User: The target is the glycolipid-binding protein from Anseongella ginsenosidimutans.

Target sequence: MNAILHWKGCEYASRESCRITVSSECMEAVSTIEGSYRDIAYLVKYRILANSYWEVTGFSIESQINGEEHKIVLQSNGKGDWTTDGGRPIELFKGCIDIDISLTPFTNTLLIRRLDLSLGEASEIQVLYLDILNGETKPVRQKYTRMSPAQYLYENVPNNFEALITVDSDGLVIDYPELFKRT

Starting minibinder: MIEYSEEMEKLLEAIKKGAKELDLPDFEEKLEAAIKGNSKSSFQFYFLFLIKILDNEDDYTPEQEKIKDEIYDLLEKLLYLIMEEEDDEDDRR

Modelled complex:
Amino acid sequence: MNAILHWKGCEYASRESCRITVSSECMEAVSTIEGSYRDIAYLVKYRILANSYWEVTGFSIESQINGEEHKIVLQSNGKGDWTTDGGRPIELFKGCIDIDISLTPFTNTLLIRRLDLSLGEASEIQVLYLDILNGETKPVRQKYTRMSPAQYLYENVPNNFEALITVDSDGLVIDYPELFKRT
Amino acid sequence: MIEYSEEMEKLLEAIKKGAKELDLPDFEEKLEAAIKGNSKSSFQFYFLFLIKILDNEDDYTPEQEKIKDEIYDLLEKLLYLIMEEEDDEDDRR
Repeated sequence: MNAILHWKGCEYASRESCRITVSSECMEAVSTIEGSYRDIAYLVKYRILANSYWEVTGFSIESQINGEEHKIVLQSNGKGDWTTDGGRPIELFKGCIDIDISLTPFTNTLLIRRLDLSLGEASEIQVLYLDILNGETKPVRQKYTRMSPAQYLYENVPNNFEALITVDSDGLVIDYPELFKRT
Repeated sequence: MIEYSEEMEKLLEAIKKGAKELDLPDFEEKLEAAIKGNSKSSFQFYFLFLIKILDNEDDYTPEQEKIKDEIYDLLEKLLYLIMEEEDDEDDRR
């Protein structure tokens, strides 16, 4: 698969252009997100690598927010063992196979594809959450339940937020109610 | 909120000393931003920037590499102590 996807983000007034390349051995997503939040212009670029099982093996995030530039680069063995670009382990993030970048619905597809849930099946997982605009990162717990062939119930754990996410046949998000819409 | 103990303050001072010895003003700025953010998740976020700065320098002498490794170990220890603090509200979506 080689596709270009577009999303509009409601909360952060964002527009995303994401290029996804899937081969027999890996997935690469390269994306640009831009918008304005509280009258501050921002530009965020990410690159995500995953193996054939949709397990994240690396990512980079470059952000420009109000003239300030930041860069994050991490690598993983696909099994929740994270290292810096220089090869140092980050024990605090151990067990997080997936990432959740709050500016995009693309990372929801990572979990949907990796979990491969049957109808009615639920799974609770530990995910590395990255909120670029608010400057927050932490391991979090999330729960996904497959409610229909094209719909997944997402829940924070403990449940203080939930959403019924609609996806296409590839697991790519069409509608994340009140947050993201494919355009 | 993070309450910086005497142990945490000693770690911060050692980290700042090492960063100054390596001439890393960008590191010092990001460390101050991490402290100002004053939460676990904010410190974890800035920790990623701090380690990237340490990893970008590729012309260290063997003695400077030792100082870099010491800064890294001190940062991890400080992060571990910070993770013992109680979390703020979780409003992620």

All structures and binding outcomes here are predicted by computation, and none is measured.

What does Q44->Y do in the binder?

Model: Computed binding goes down sharply. Q44, on the binder's third helix, rests against the target's L92, T137 and K138 and hydrogen-bonds to the T137 backbone. The tyrosine mutant has no reliable docked position. A bulkier ring may be unable to reproduce that bond in this setting. The starting design remains the incumbent.

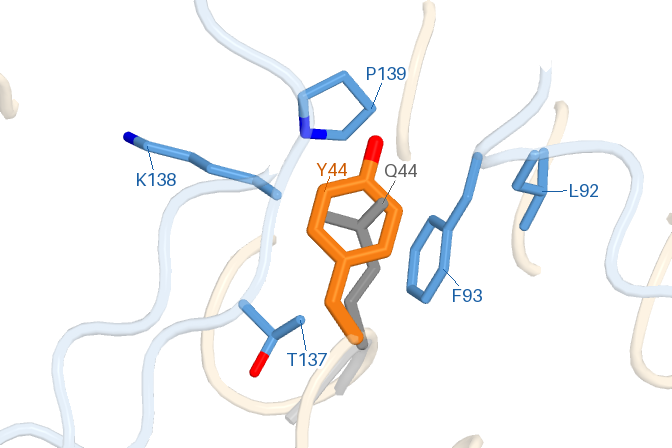
Q44->Y beside target L92, F93, T137, K138 and P139, with the old side chain gray, the new one orange and target residues blue. Only one of the repeated predictions is pictured each time, with dashes for its possible hydrogen bonds; the description keeps to bonds found in a majority of the models.

User: How about K30->H/I51->R/M83->Q?

Model: This mutant is far inferior by the score. K30 on helix 2 touches target H70, I51 on helix 3 meets T84, and M83 on helix 4 lies against L92. Making the last two polar could weaken nonpolar packing, but the mutant cannot be placed with confidence, and no single mutation can be blamed.

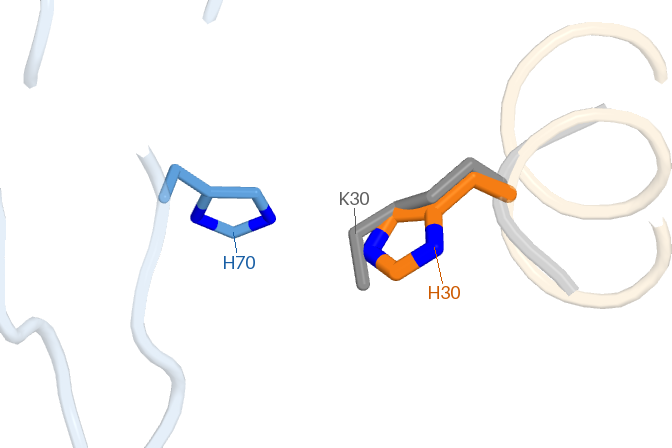
K30->H near target H70, with the mutant overlaid on the earlier pose.

User: What happens with D55->K/Y72->A?

Model: Predicted binding is greatly reduced. The binder's D55, on helix 3, hydrogen-bonds to target T84 and the G86 backbone, while Y72, on helix 4, leans on target R88. Lysine cannot accept hydrogen bonds as aspartate does, and alanine has no ring to lay against arginine. Either loss might matter, though the mutant's placement is too uncertain to tell.

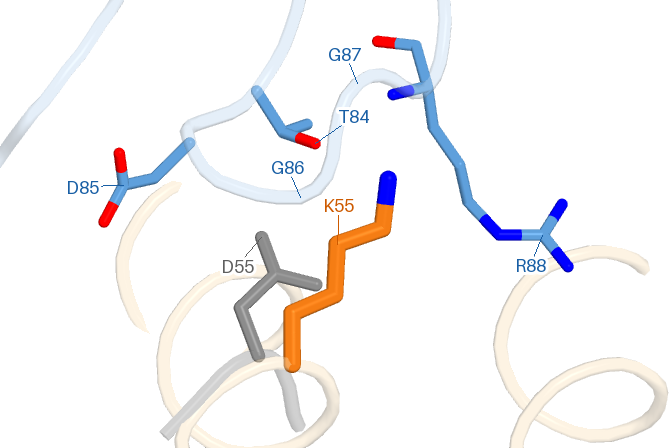
D55->K near target T84, D85, G86 and R88, with the mutant superimposed on the earlier pose.

User: And E76->Q/R92->Y?

Model: Computed binding again falls a long way, leaving no dependable model of the complex. E76 on helix 4 only grazes target P89. The binder's R92, in its C-terminal tail, does much more: it nestles against target Y129, V140 and N156 and hydrogen-bonds with R141, Y154 and N156. The pair alone cannot show which mutation is responsible.

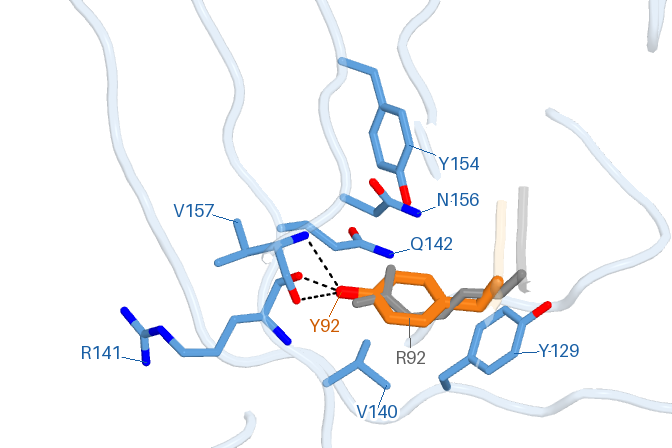
R92->Y among target Y129, V140, R141, Y154, N156 and V157.

User: What comes of F47->V/F49->N?

Model: Predicted binding is reduced. Both rings are on helix 3, where F47 brushes target I90 and F49 covers the strand residues H70, K71 and I72. Smaller replacements, one of them polar, plausibly offer less nonpolar surface, but the mutant's docking is too doubtful to confirm that.

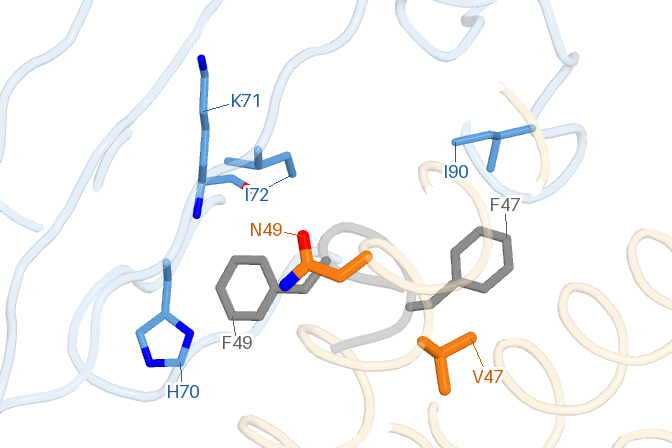
F47->V/F49->N beside target H70, K71, I72 and I90.

User: What does E76->Q do alone?

Model: By the score, it is much inferior to the incumbent. Glutamine keeps roughly the shape of this helix 4 glutamate while removing its charge, yet no convincing binding arrangement emerges. The faint original contact with target P89 does not explain so large an effect.

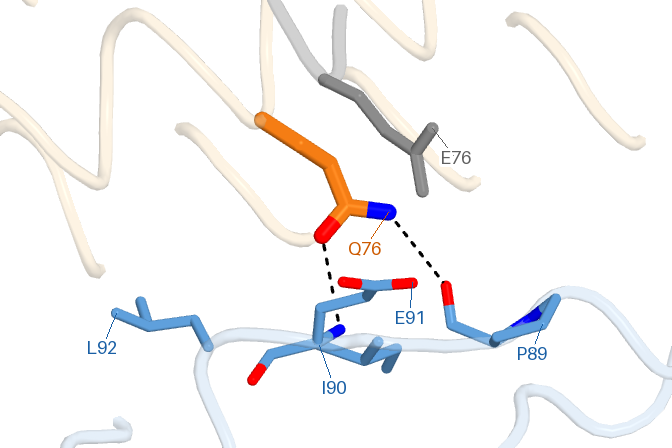
E76->Q near target P89, I90, E91 and L92.

User: And R92->Y alone?

Model: Computed binding drops steeply. The tail loses the arginine that lies along target Y129 and V140 and bonds with R141, Y154 and N156, and the model no longer settles on a trustworthy complex. Each half of E76->Q/R92->Y is therefore damaging by itself in the starting design.

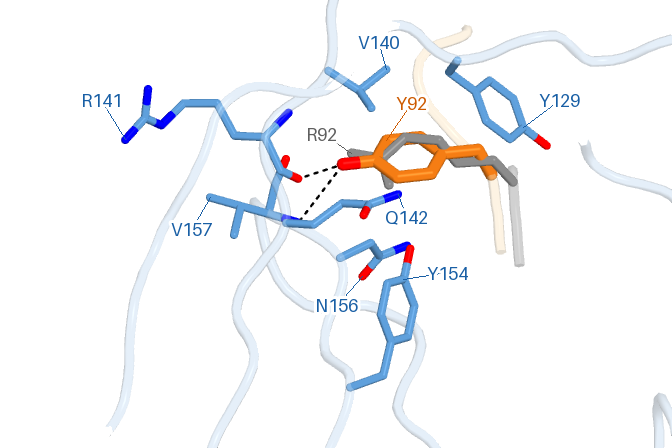
R92->Y with target Y129, V140, R141, Y154 and N156.

User: How does L48->R/I51->Y/E76->D fare?

Model: Predicted binding is heavily reduced. L48 on helix 3 sits against the target's hydrophobic I72, L74 and F93, a patch likely to be inhospitable to a charged arginine. However, the mutant also enlarges I51 beside target T84 and shortens E76 near P89. With its position unresolved, the effects cannot be separated.

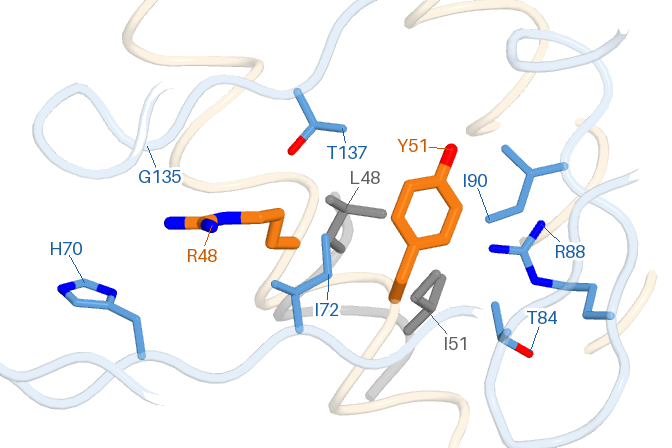
L48->R/I51->Y near target H70, I72, T84, R88, I90 and T137.

User: What about Y46->L/R92->Y?

Model: Predicted binding is essentially unchanged, so the incumbent stays. On helix 3, Y46 skims target H70, whereas leucine makes no lasting contact. In the tail, Y92 keeps arginine's packing against target Y129, V140 and N156 and its bonds to the R141 backbone and, through its own backbone, to N156. It loses the Y154 bond and gains one to the V157 backbone.

The binder also shifts. Its Y72 and E76 bond to the backbones of target P89 and E91, respectively, while K30 leaves H70 and S41 lets go of T137 and K138. Tyrosine can evidently fit at binder position 92, depending on the surrounding sequence.

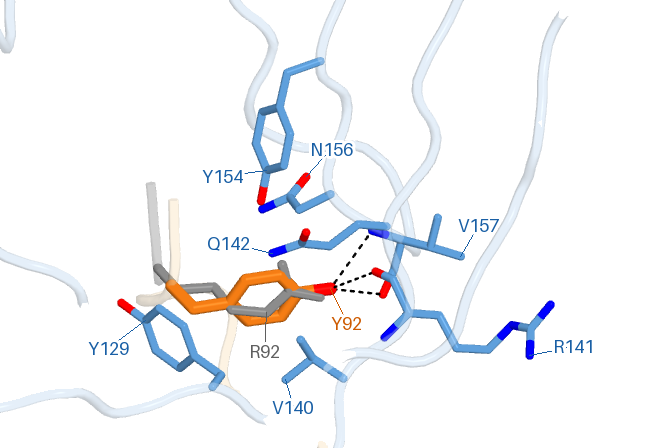
R92->Y alongside target Y129, V140, R141, N156 and V157.

User: What is the result of F49->L/D90->R/R92->F?

Model: Computed binding goes far down, and the docking becomes unreliable. F49->L trims the helix 3 contact with target H70, K71 and I72. In the tail, D90->R turns the salt-bridge partner of target K138 into a like charge, and phenylalanine at 92 has no side-chain group for hydrogen bonding. Any of these could contribute.

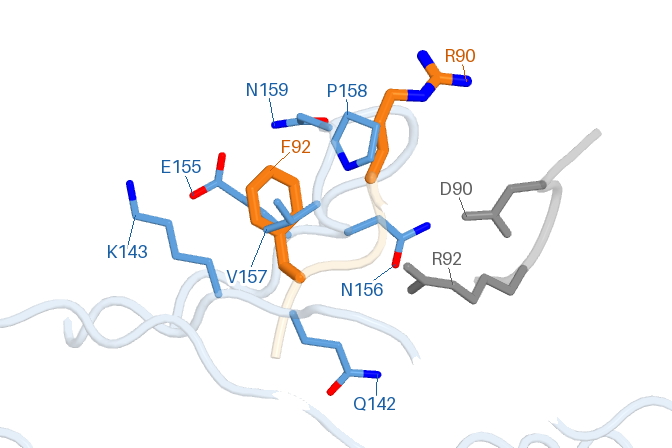
D90->R/R92->F near target Q142, K143, E155, N156 and V157, with the mutant placed on the earlier pose.

User: What does Y72->W/Y80->M/R92->Y give?

Model: Predicted binding is greatly improved, and this mutant becomes the incumbent. On helix 4, W72 spans target T84 and R88, where tyrosine reached only R88. M80 settles against target E91 and L92, where Y80 had no consistent contact. The tail's Y92 again lies against Y129, V140 and N156 and bonds to the R141 and V157 backbones.

Elsewhere, the binder's F47 gains target L92 and F93, S41 trades T137 and K138 for a hydrogen bond to E136, and K30 releases H70. Since R92->Y alone is harmful, the helix 4 pair appears important, perhaps because a broad ring and a flexible nonpolar chain cover this surface better. Their individual shares are unknown.

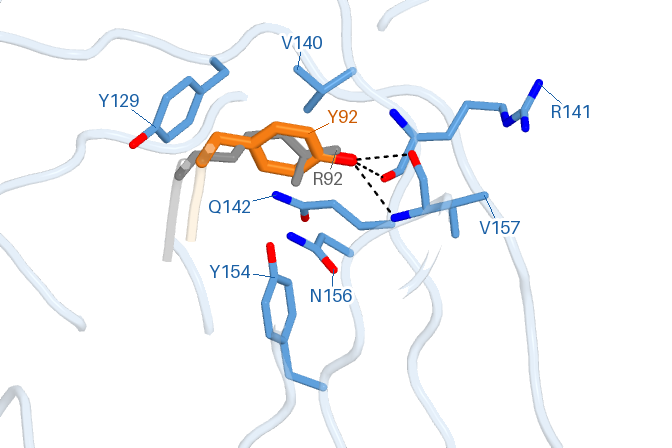
R92->Y amid target Y129, V140, R141, N156 and V157.

User: With those three mutations in place, what does L54->F do?

Model: It is inferior by the score, so the incumbent stands. L54 on helix 3 has no regular target partner, and phenylalanine merely brushes R88. The binder's D55 gains bonds to the backbones of target D85 and G86, but L48 loses F93, I51 loses I90, and D73 loses its salt bridge to R88. The extra bulk may unsettle better contacts nearby.

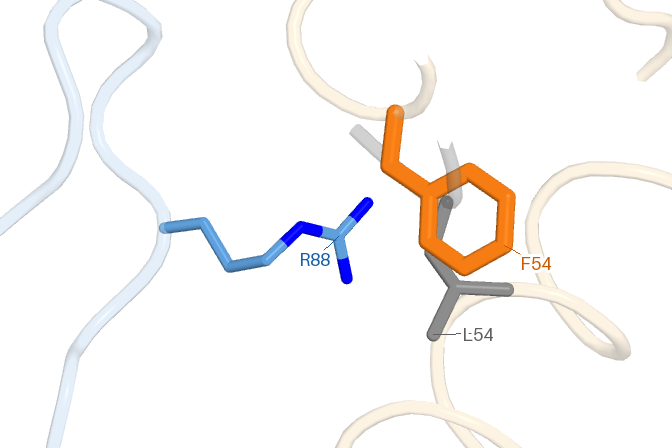
L54->F next to target R88.

User: How does F45->K compare?

Model: Computed binding goes up, and K45 is carried forward. In the incumbent, this helix 3 phenylalanine rests on target N134 and G135. Lysine touches those residues and E136 only lightly. A positive charge might suit this polar spot near a glutamate, but no salt bridge appears, and the contacts do not fully account for the gain.

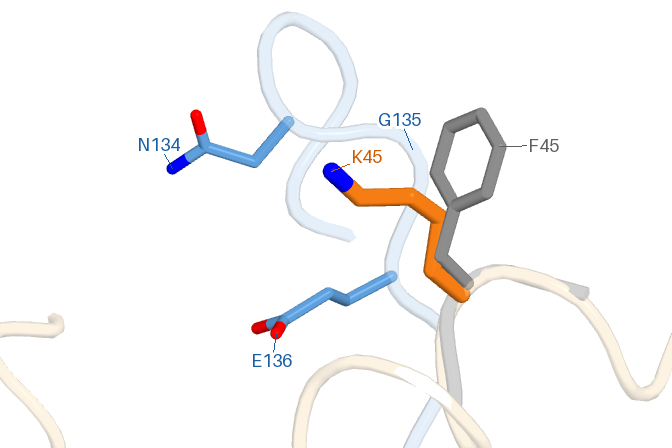
F45->K beside target N134, G135 and E136.

User: And Q44->Y/D91->N?

Model: Predicted binding is improved, making this the new incumbent. On helix 3, Y44 lies against both target E136 and K138, where glutamine touched only K138. In the tail, N91 hydrogen-bonds to target N160, whereas D91 had no persistent contact.

Q44->Y was costly in the starting design, but by now Q44 no longer bonds to the T137 backbone, so there may be less to lose. It is also possible that D91->N supplies the whole gain.

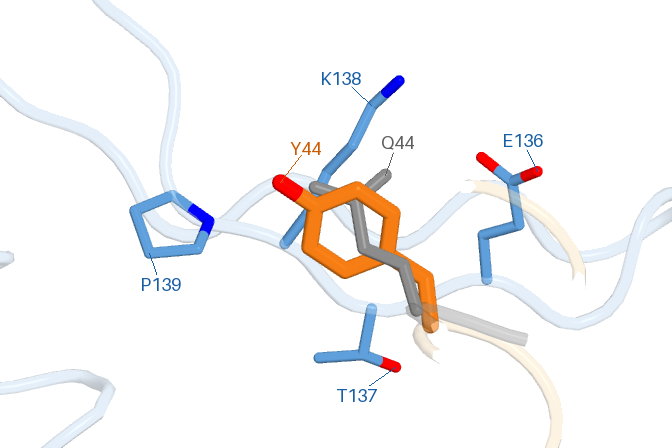
Q44->Y near target E136, T137, K138 and P139.

User: What happens with L48->A/W72->Y?

Model: Computed binding goes down substantially, and the incumbent holds. L48 on helix 3 fits against target I72, F93 and T137, and W72 on helix 4 covers T84 and R88. The mutant docks differently, with A48 touching target G120 and Y72 finding no stable partner. Shrinking both side chains probably removes packing that holds the binder in place, though their contributions are not separated.

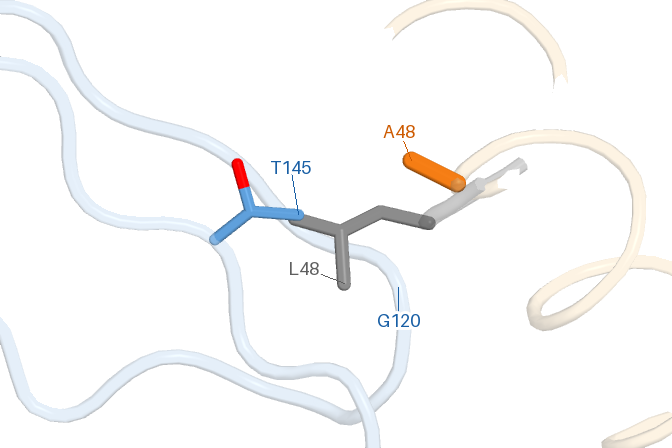
L48->A near target G120 and T145, with the previous binder overlaid on the new pose.

User: Which design is best overall, and what does this target want from a binder?

Model: The best carries Q44->Y/F45->K/Y72->W/Y80->M/D91->N/R92->Y. Its predicted binding is far better than the starting design's, and its interface is modelled with confidence.

Final sequence: MIEYSEEMEKLLEAIKKGAKELDLPDFEEKLEAAIKGNSKSSFYKYFLFLIKILDNEDDYTPEQEKIKDEIWDLLEKLLMLIMEEEDDEDNYR

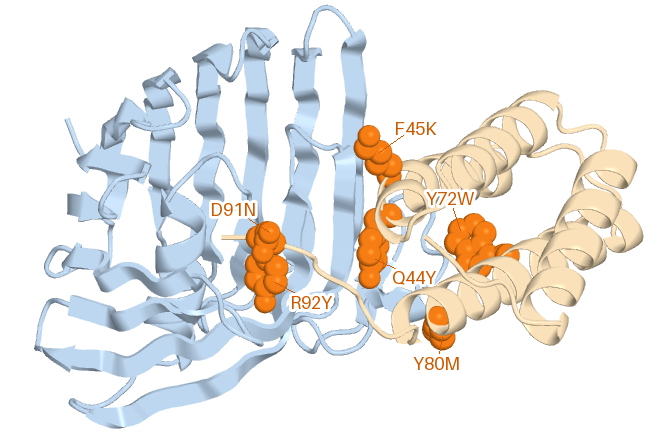
The whole final complex, with the target pale blue, the binder pale orange and side chains that differ from the start as orange spheres.

The predictions favor nonpolar packing from helices 3 and 4. The binder's F47, L48 and I51 cover target I72, I90, L92 and F93, while L79, M80 and M83 gather around L92. A broad aromatic at binder position 72 spans target T84 and R88.

Around that core they favor matched polar groups. The binder's D69 and D73 pair with target R88, D55 bonds to T84, and E76 bonds to the E91 and L92 backbones. Near target E136, the binder's S41 supplies a hydrogen bond, Y44 offers a ring, and lysine is preferred to phenylalanine at 45. In the tail, D90 pairs with target K138, N91 with N160 and R93 with E11, while Y92 combines packing on Y129 and V140 with hydrogen bonding.

The predictions disfavor phenylalanine at binder position 54 and, at least in the starting design, glutamine at 76. Combined mutations also argue, less directly, against shrinking or charging L48, shrinking residue 72, and reversing the charge of D55 or D90. Tyrosines at 44 and 92 are favored only alongside other changes, as each alone sharply lowers the starting design's computed binding.